# Substitutions in an antibody Fv against a nucleoplasmin-like protein

The target is a nucleoplasmin-like domain-containing protein from Tritrichomonadida.

Target sequence: MESLSSFTSVVVNPEETVKVSTNNDAIWSITSVSIKVTDDLPKEGRVVLYISQVGIDGTVGNKIAIAPLRVRDCEVVNADYSISSPVVFSTTGAKISVSVTGYTTSLDSLIIERTSTSK

Starting Fv, numbered sequentially along each chain: VH: QVHLVQSGSELKKPGASVKVSCKASGYTFTDLNMKWVRQAPGQGLEWMGWIDSEDGETAYAQGFTGRFVFSLDTSVDTAFLEISSLKTEDTGIYYCATYVSPGNKRHFSAKNWRVVWGRGTLVTVSS VL: QSVLTQPPSASGTPGQSVNISCSGSSSINKNSFIYWYQQLPGTAPKLLIYRNNERLSGVPDRFSGSKSDTSASLAISGLRSEDEADYYCATVEISENALLFGGGTKLTVL

Folding the sequences together gives this model.
Amino acid sequence: MESLSSFTSVVVNPEETVKVSTNNDAIWSITSVSIKVTDDLPKEGRVVLYISQVGIDGTVGNKIAIAPLRVRDCEVVNADYSISSPVVFSTTGAKISVSVTGYTTSLDSLIIERTSTSK
Amino acid sequence: QVHLVQSGSELKKPGASVKVSCKASGYTFTDLNMKWVRQAPGQGLEWMGWIDSEDGETAYAQGFTGRFVFSLDTSVDTAFLEISSLKTEDTGIYYCATYVSPGNKRHFSAKNWRVVWGRGTLVTVSS
Amino acid sequence: QSVLTQPPSASGTPGQSVNISCSGSSSINKNSFIYWYQQLPGTAPKLLIYRNNERLSGVPDRFSGSKSDTSASLAISGLRSEDEADYYCATVEISENALLFGGGTKLTVL
């Protein structure tokens, strides 16, 4: 296979939205979602990762819960999503960051735009 | 075929209320948010906000965060815009709009998307 | 407050070309997408161009869009009388999930 798969990891932080799109007609395959382990990770807490499609008019659609995670109980879930149009990630719950991992069909094909939802 | 059918014209006095409906057909109503756009007479398009058709979460543009309320009745696939304490400057055409995707949620692709608008509802507020 | 600026009017004769500009230094950046809507008299707006330069199905190829870092343009070649309409550019403010419309350009075909 001449196309190269490139490992990706996109972090989604509390109180932000993260728009991810692909360039060069690349397809982004999301294979897992996990709690990001940090020194200040709370000992307890539930976080839900949502994905929304960006519609043809450029606006963001309904949120879809794709990873309900809980520190020390459920810290990773498998995923099987194919992305070839822009999507937006967001979280609810505890102030816990989430890692969205997978691969793309070409190197450096993700375009990431972060927007703070606080203030 | 995807359609957004809006309720008929309204003539109201200042201080009254109005409720505009937008009935959707041809797609799964809870899959797509409903957007609202105002157009004052002879003026341009003005974004009002949206409502998430699954959980009812709303977002209102600046200037629409008081007297304007979006709501839903998912049993009849209908979105509503209610305007209370009507003012003469509320006169205009109110459009509902959504976009339609033919795919399922496992594959997020823009292929064959389209934007669908209702015909608009004229609300006239005059004393 | 973000603003997209369009000329209030434009005109041309059948067969000519016209460009409609859309600018907004605080509202348009290199990663922004610009959308173009056509509103025929007495009708709802219709999306013509999405993501800067992509035509929706059924939109004639004489309509084309282009974008720079701070501005965008809708070009209409081979002007026809049925092109007489109002044209709006739009962009999305992602943090608000909101469309920002330009003020609109009334195109007259003489």

All structures here are computed, and every effect on binding is a prediction drawn from them, not a measurement.

## CDR-H3 and the target loop around Ile56

The first variant combines heavy Y99W and heavy W113Q. In the starting design, Tyr99 lies against target Gly55 and Asp57 and hydrogen-bonds to the Gly61 backbone, while Trp113 covers target Gln53, Gly55 and Ile56. The pair leaves the Fv a stronger predicted binder and becomes the running best. Trp99 spans target Gln53, Gly55 and Gly61 and hydrogen-bonds to Thr59. Gln113 stays against target Gly55 and Ile56 and bonds to the Ile56 backbone. Glycines leave the main chain exposed, which may suit a broad ring and a polar amide, although neither substitution can be credited alone. The gain comes despite loss of the salt bridge from heavy Lys35 to target Asp57.

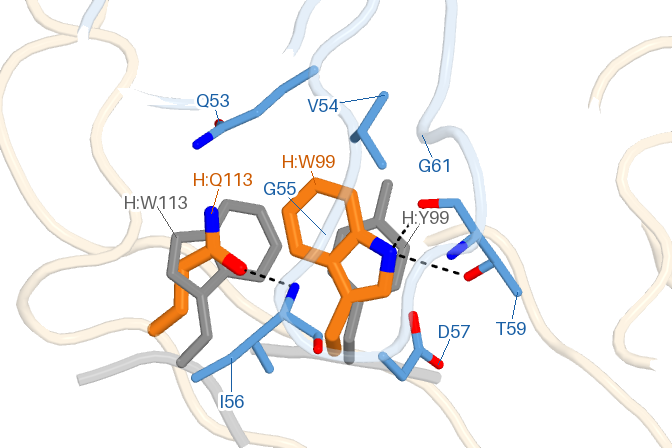
Heavy Y99W and W113Q beside target Gln53, Gly55, Ile56, Thr59 and Gly61, with old side chains gray, new ones orange and target residues blue. In every panel, a dashed line is a polar contact in that particular model; a bond that most other predictions lack is treated as absent in the text.

Heavy W99Y restores the tyrosine, together with heavy A110L, which replaces an alanine that only grazes target Gln53, Ile56 and Ser85. Carrying both, the Fv is predicted to bind like the running best, and neither is kept. Tyr99 gives up the bonds to target Thr59 for bonds to the Gln53 and Gly61 backbone, while Leu110 reaches target Gly55, Ile56 and Ser85. A gain at one position may offset a loss at the other, or both may matter little.

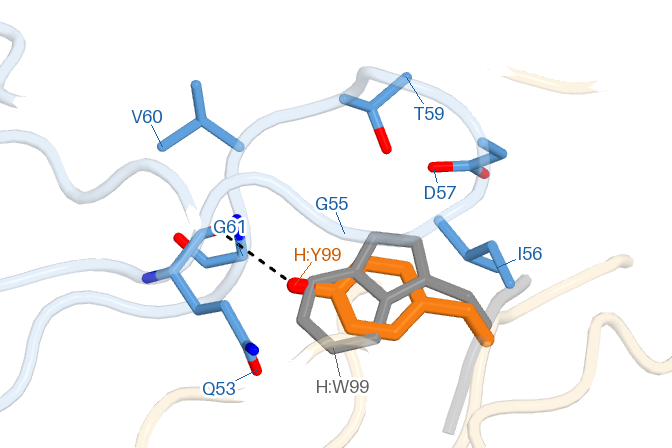
Heavy W99Y beside target Gln53, Gly55, Thr59 and Gly61.

Heavy A110F replaces the same loosely contacting alanine, this time alone. Its predicted effect on binding is favorable, and the variant becomes the running best. Phe110 lies across target Gly55, Ile56, Ser85 and Pro86, so the ring probably fills space between two target loops that a methyl group leaves open. Heavy Gln113 also gains a hydrogen bond to target Gln53, and the heavy Lys35 salt bridge returns.

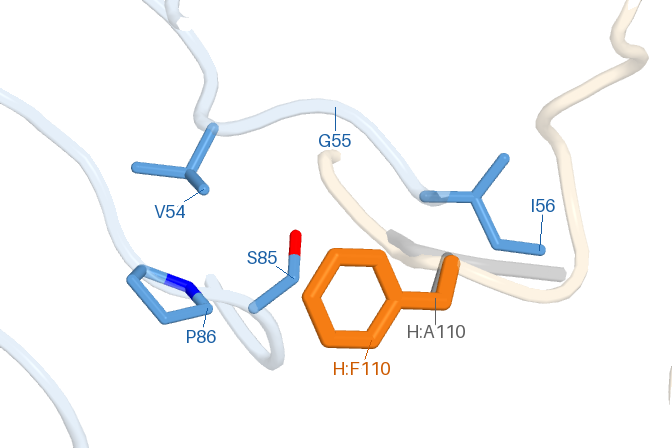
Heavy A110F among target Gly55, Ile56, Ser85 and Pro86.

## Contacts along the target from Gly55 to Asn62

Heavy D52L, in CDR-H2, removes an aspartate that touches and hydrogen-bonds to target Asn62. Predicted binding after this substitution is about the same, and Asp52 stays. Leu52 rests on target Gly61 and Asn62, while the backbones of heavy Ser53 and Glu54 pick up bonds to Asn62. These neighbors may make up for the missing carboxylate.

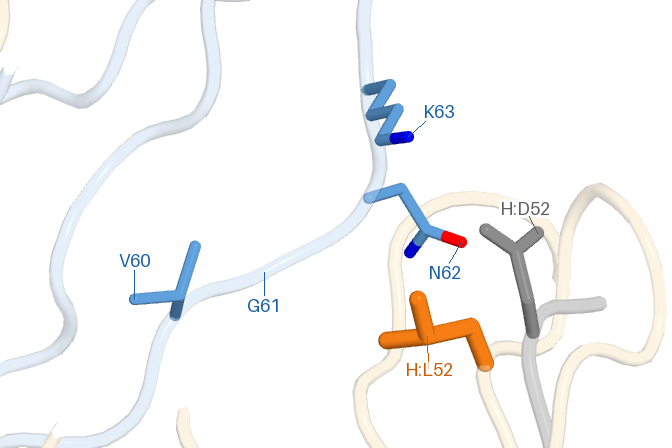
Heavy D52L beside target Gly61 and Asn62.

Heavy F110L exchanges the ring lying on target Gly55, Ile56, Ser85 and Pro86 for a branched side chain. The modeled interaction is undermined, so Phe110 is retained. Leu110 keeps the other partners but no longer reaches target Pro86, and heavy Gln113 loses its bonds to target Gln53 and the Val54 backbone. Hydrophobicity alone thus seems insufficient: the reach and flat face of phenylalanine, well suited to a proline ring, probably matter.

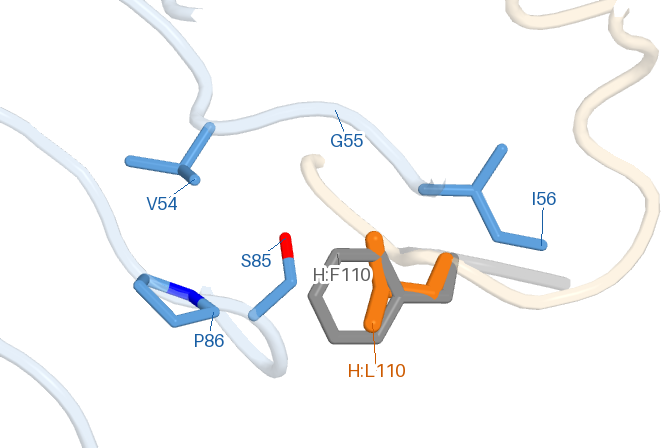
Heavy F110L among target Gly55, Ile56, Ser85 and Pro86.

Light L99M changes a CDR-L3 leucine that sits against target Thr59. It leaves the Fv about equally good in the prediction and is not carried forward. Met99 contacts target Asp57 instead, and light Val92 takes over at Thr59, apparently redistributing the packing without improving it.

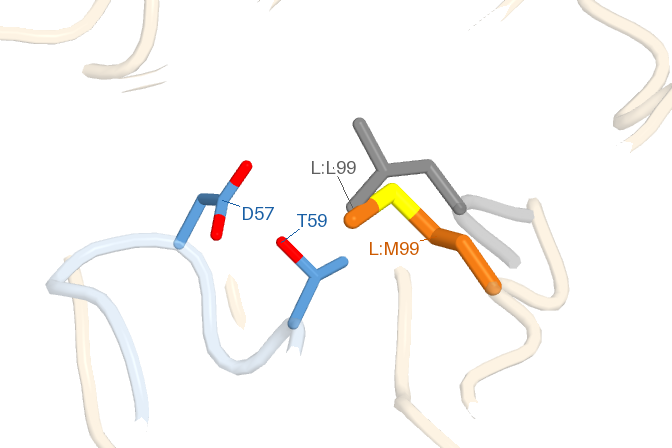
Light L99M beside target Asp57 and Thr59.

The next variant pairs heavy S53A with light N31Y. Ser53 only brushes target Asn62, and Asn31 has no persistent partner on the target. Carrying these substitutions, the Fv is expected to bind like the running best, which stands. Neither new side chain makes a lasting contact. Target Asn62 loses its bonds to heavy Thr30, Leu32 and Asp52 but gains one to heavy Glu54, suggesting that this polar patch tolerates rearrangement.

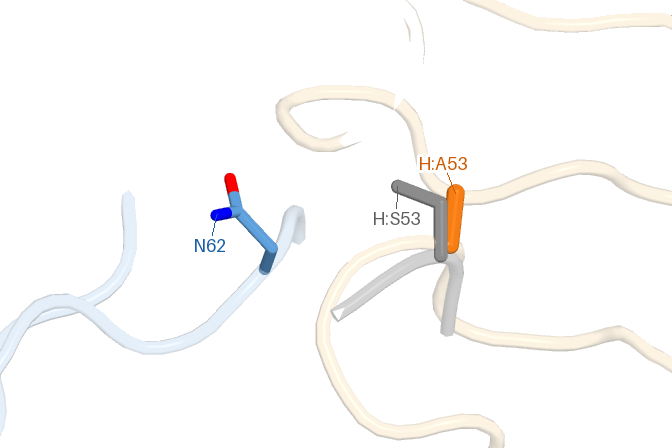
Heavy S53A near target Asn62.

## The Ser82 strand and the light-chain loops

Heavy F108Q is combined with light N97D. Phe108 nestles among target Ile51, Gln53, Tyr81, Ile83 and Val87, with its main chain hydrogen-bonded to Ser82, Ser84 and Ser85. Asn97 touches target Thr59 and Val60 and bonds to the Val60 backbone. The computed effect on binding is unfavorable, and the variant is dropped. Gln108 retains only contact with target Gln53 and a main-chain bond to Ser84. Asp97 still touches target Val60 but loses the hydrogen bond. A polar amide is a poor match for a largely hydrophobic pocket, and aspartate lacks asparagine's side-chain donor, so either substitution or both could be responsible.

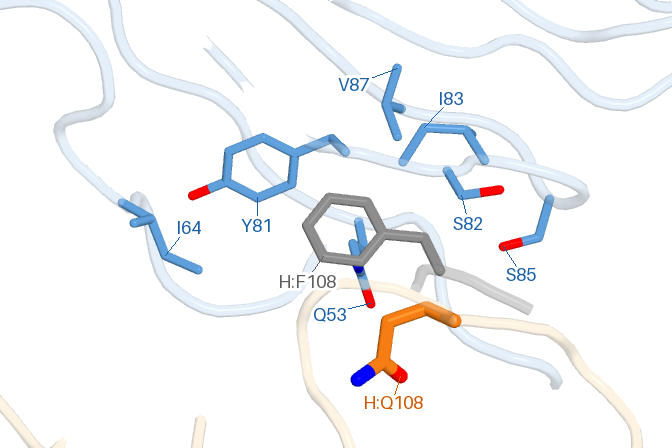
Heavy F108Q among target Gln53, Tyr81, Ile83 and Val87.

Light L56I alters a CDR-L2 leucine resting on target Ile56, alongside light S95N at a serine with no regular target contact. Modeled binding afterward is essentially the same, and neither is adopted. Light Ile56 preserves the contact with target Ile56, as is plausible for a similarly sized hydrophobic residue, and Asn95 merely skims target Thr115.

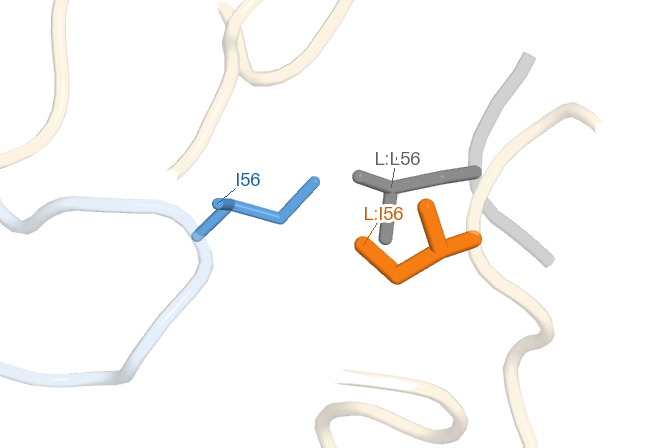
Light L56I beside target Ile56.

Heavy H107I replaces a histidine lying against target Ser82, and light F33D replaces a phenylalanine with no sustained target contact. The predicted interaction is largely undisturbed, so the running best is unchanged. Ile107 makes only marginal contact with target Ser82, as does Asp33 with target Lys19. The histidine's packing appears to contribute little, and the new charge forms no steady salt bridge.

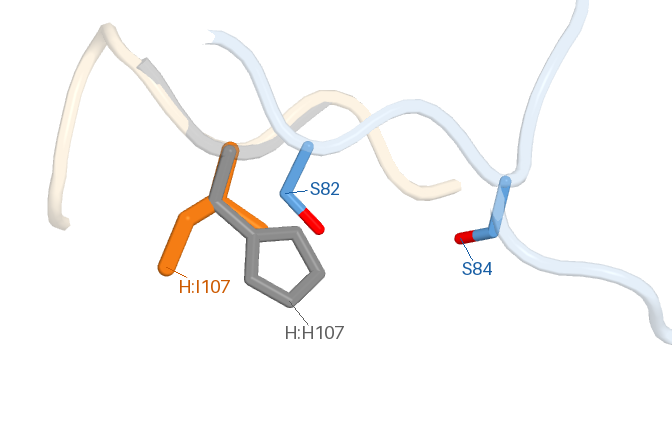
Heavy H107I near target Ser82 and Ser84.

## The heavy-chain loops and the interface rim

Heavy T30S and heavy D52F both change partners of target Asn62, which Thr30 bonds through its backbone and Asp52 both touches and bonds. Together they leave the Fv an about equally good predicted binder and are not kept. Ser30 preserves the backbone bond, which needs no particular side chain. Phe52 covers target Gly61 and Asn62 much as leucine does, again suggesting an even trade of hydrogen bonding for packing.

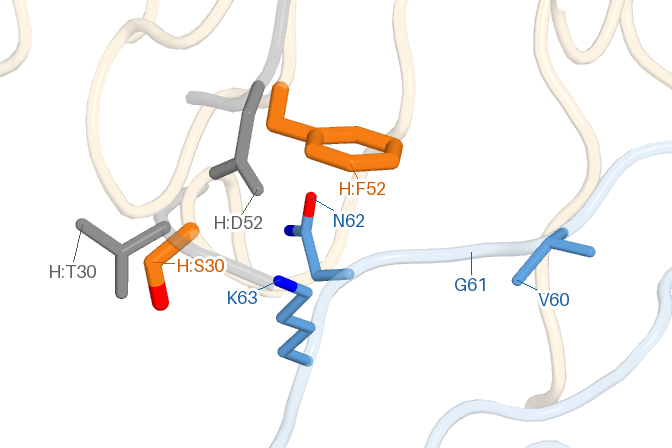
Heavy D52F and T30S near target Gly61 and Asn62.

Heavy S101F enlarges a serine in faint contact with target Gln53, while heavy F110R replaces the ring bridging target Gly55, Ile56, Ser85 and Pro86. Carrying both, the Fv is predicted to bind far worse than the running best, and the variant is discarded. Phe101 meets target Gln53, but Arg110 holds only Ser85, and heavy Gln113 loses its bonds to target Gln53 and Val54. A charged side chain probably suits this uncharged surface poorly, consistent with the preference for phenylalanine over leucine and alanine. Crowding by Phe101 may also contribute.

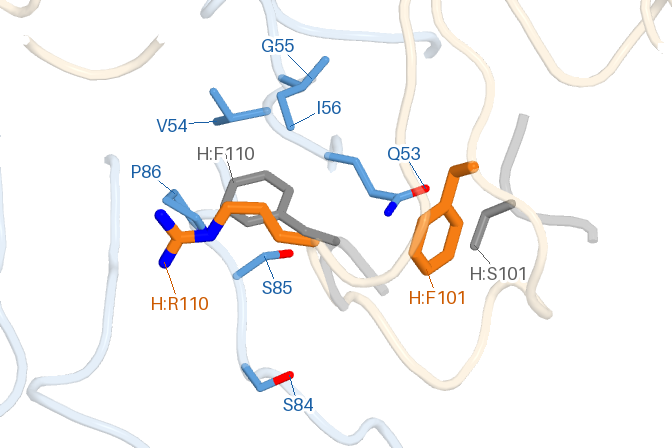
Heavy F110R and S101F near target Gln53, Ile56, Ser85 and Pro86.

Light N31Y now appears alone, at the CDR-L1 asparagine that lacks a stable target partner. Its predicted effect on binding is essentially null, and Asn31 stays. Tyr31 makes no steady contact either, probably because it lies too far from the target.

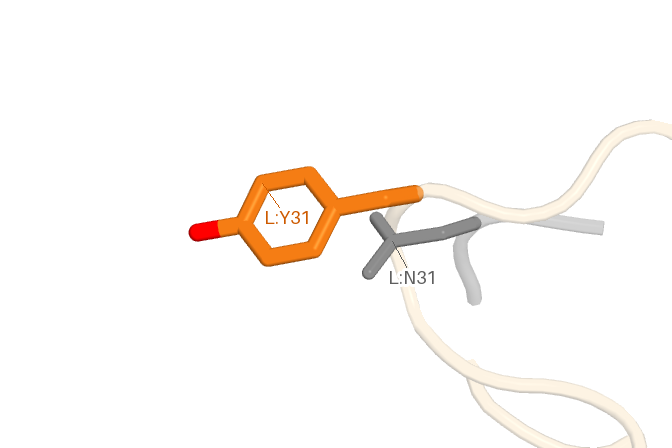
Light N31Y, with no target residue close enough to be drawn.

Heavy H107S shortens the histidine that leans on target Ser82. Computed binding after the substitution is about the same, and His107 stays. Serine, like isoleucine, scarcely meets target Ser82, which supports a minor role for this side chain.

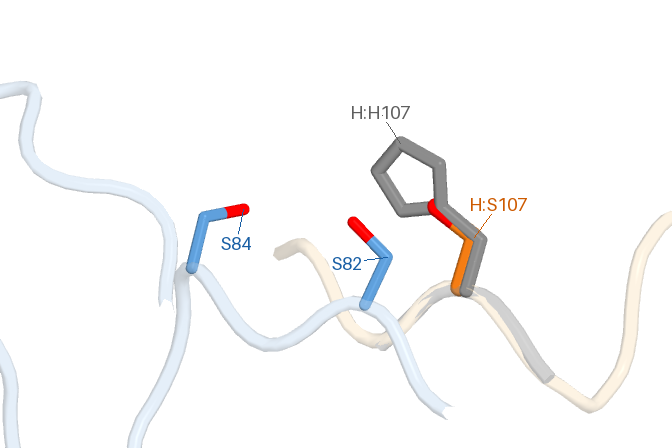
Heavy H107S near target Ser82 and Ser84.

## The overall best design

The best design carries heavy Y99W, A110F and W113Q, all in CDR-H3. It is predicted to bind far better than the starting design, and its interface is modeled with confidence.

Final sequence: VH: QVHLVQSGSELKKPGASVKVSCKASGYTFTDLNMKWVRQAPGQGLEWMGWIDSEDGETAYAQGFTGRFVFSLDTSVDTAFLEISSLKTEDTGIYYCATWVSPGNKRHFSFKNQRVVWGRGTLVTVSS VL: QSVLTQPPSASGTPGQSVNISCSGSSSINKNSFIYWYQQLPGTAPKLLIYRNNERLSGVPDRFSGSKSDTSASLAISGLRSEDEADYYCATVEISENALLFGGGTKLTVL

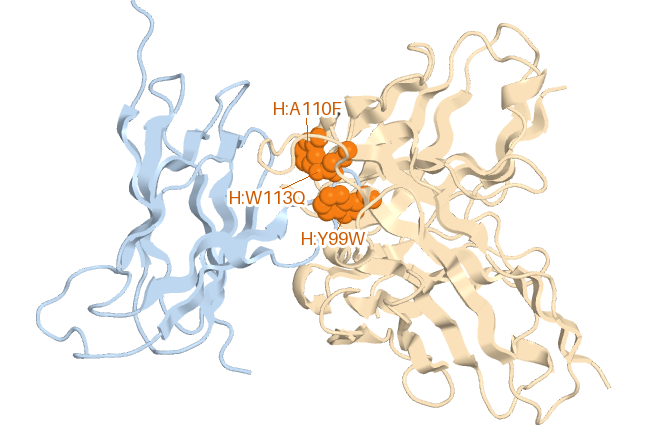
The whole final complex, with the target pale blue, the binder pale orange and side chains that differ from the start shown as orange spheres.

## What the predictions favor

The predictions favor an aromatic CDR-H3 set between the target's Ile56 loop and its Tyr81–Val87 segment. The clearest preference is phenylalanine at heavy 110, spanning target Ile56 and Pro86. Heavy Phe108 fills the neighboring hydrophobic pocket while its backbone pairs with the target's. Heavy Trp99 and Gln113, favored as a pair, supply a broad ring and hydrogen bonds along target Gln53 to Gly61.

Around this core, light Leu47, Tyr50 and Leu56 surround target Ile56, light Asn97 bonds to the target Val60 backbone, and heavy Lys35 pairs with target Asp57, although that salt bridge comes and goes between variants. The substitutions tried at heavy 30, 52, 53 and 107 and light 31, 33, 56, 95 and 99 make little predicted difference.

The models argue against a smaller side chain at heavy 110, against arginine there combined with phenylalanine at heavy 101, and against glutamine at heavy 108 combined with aspartate at light 97.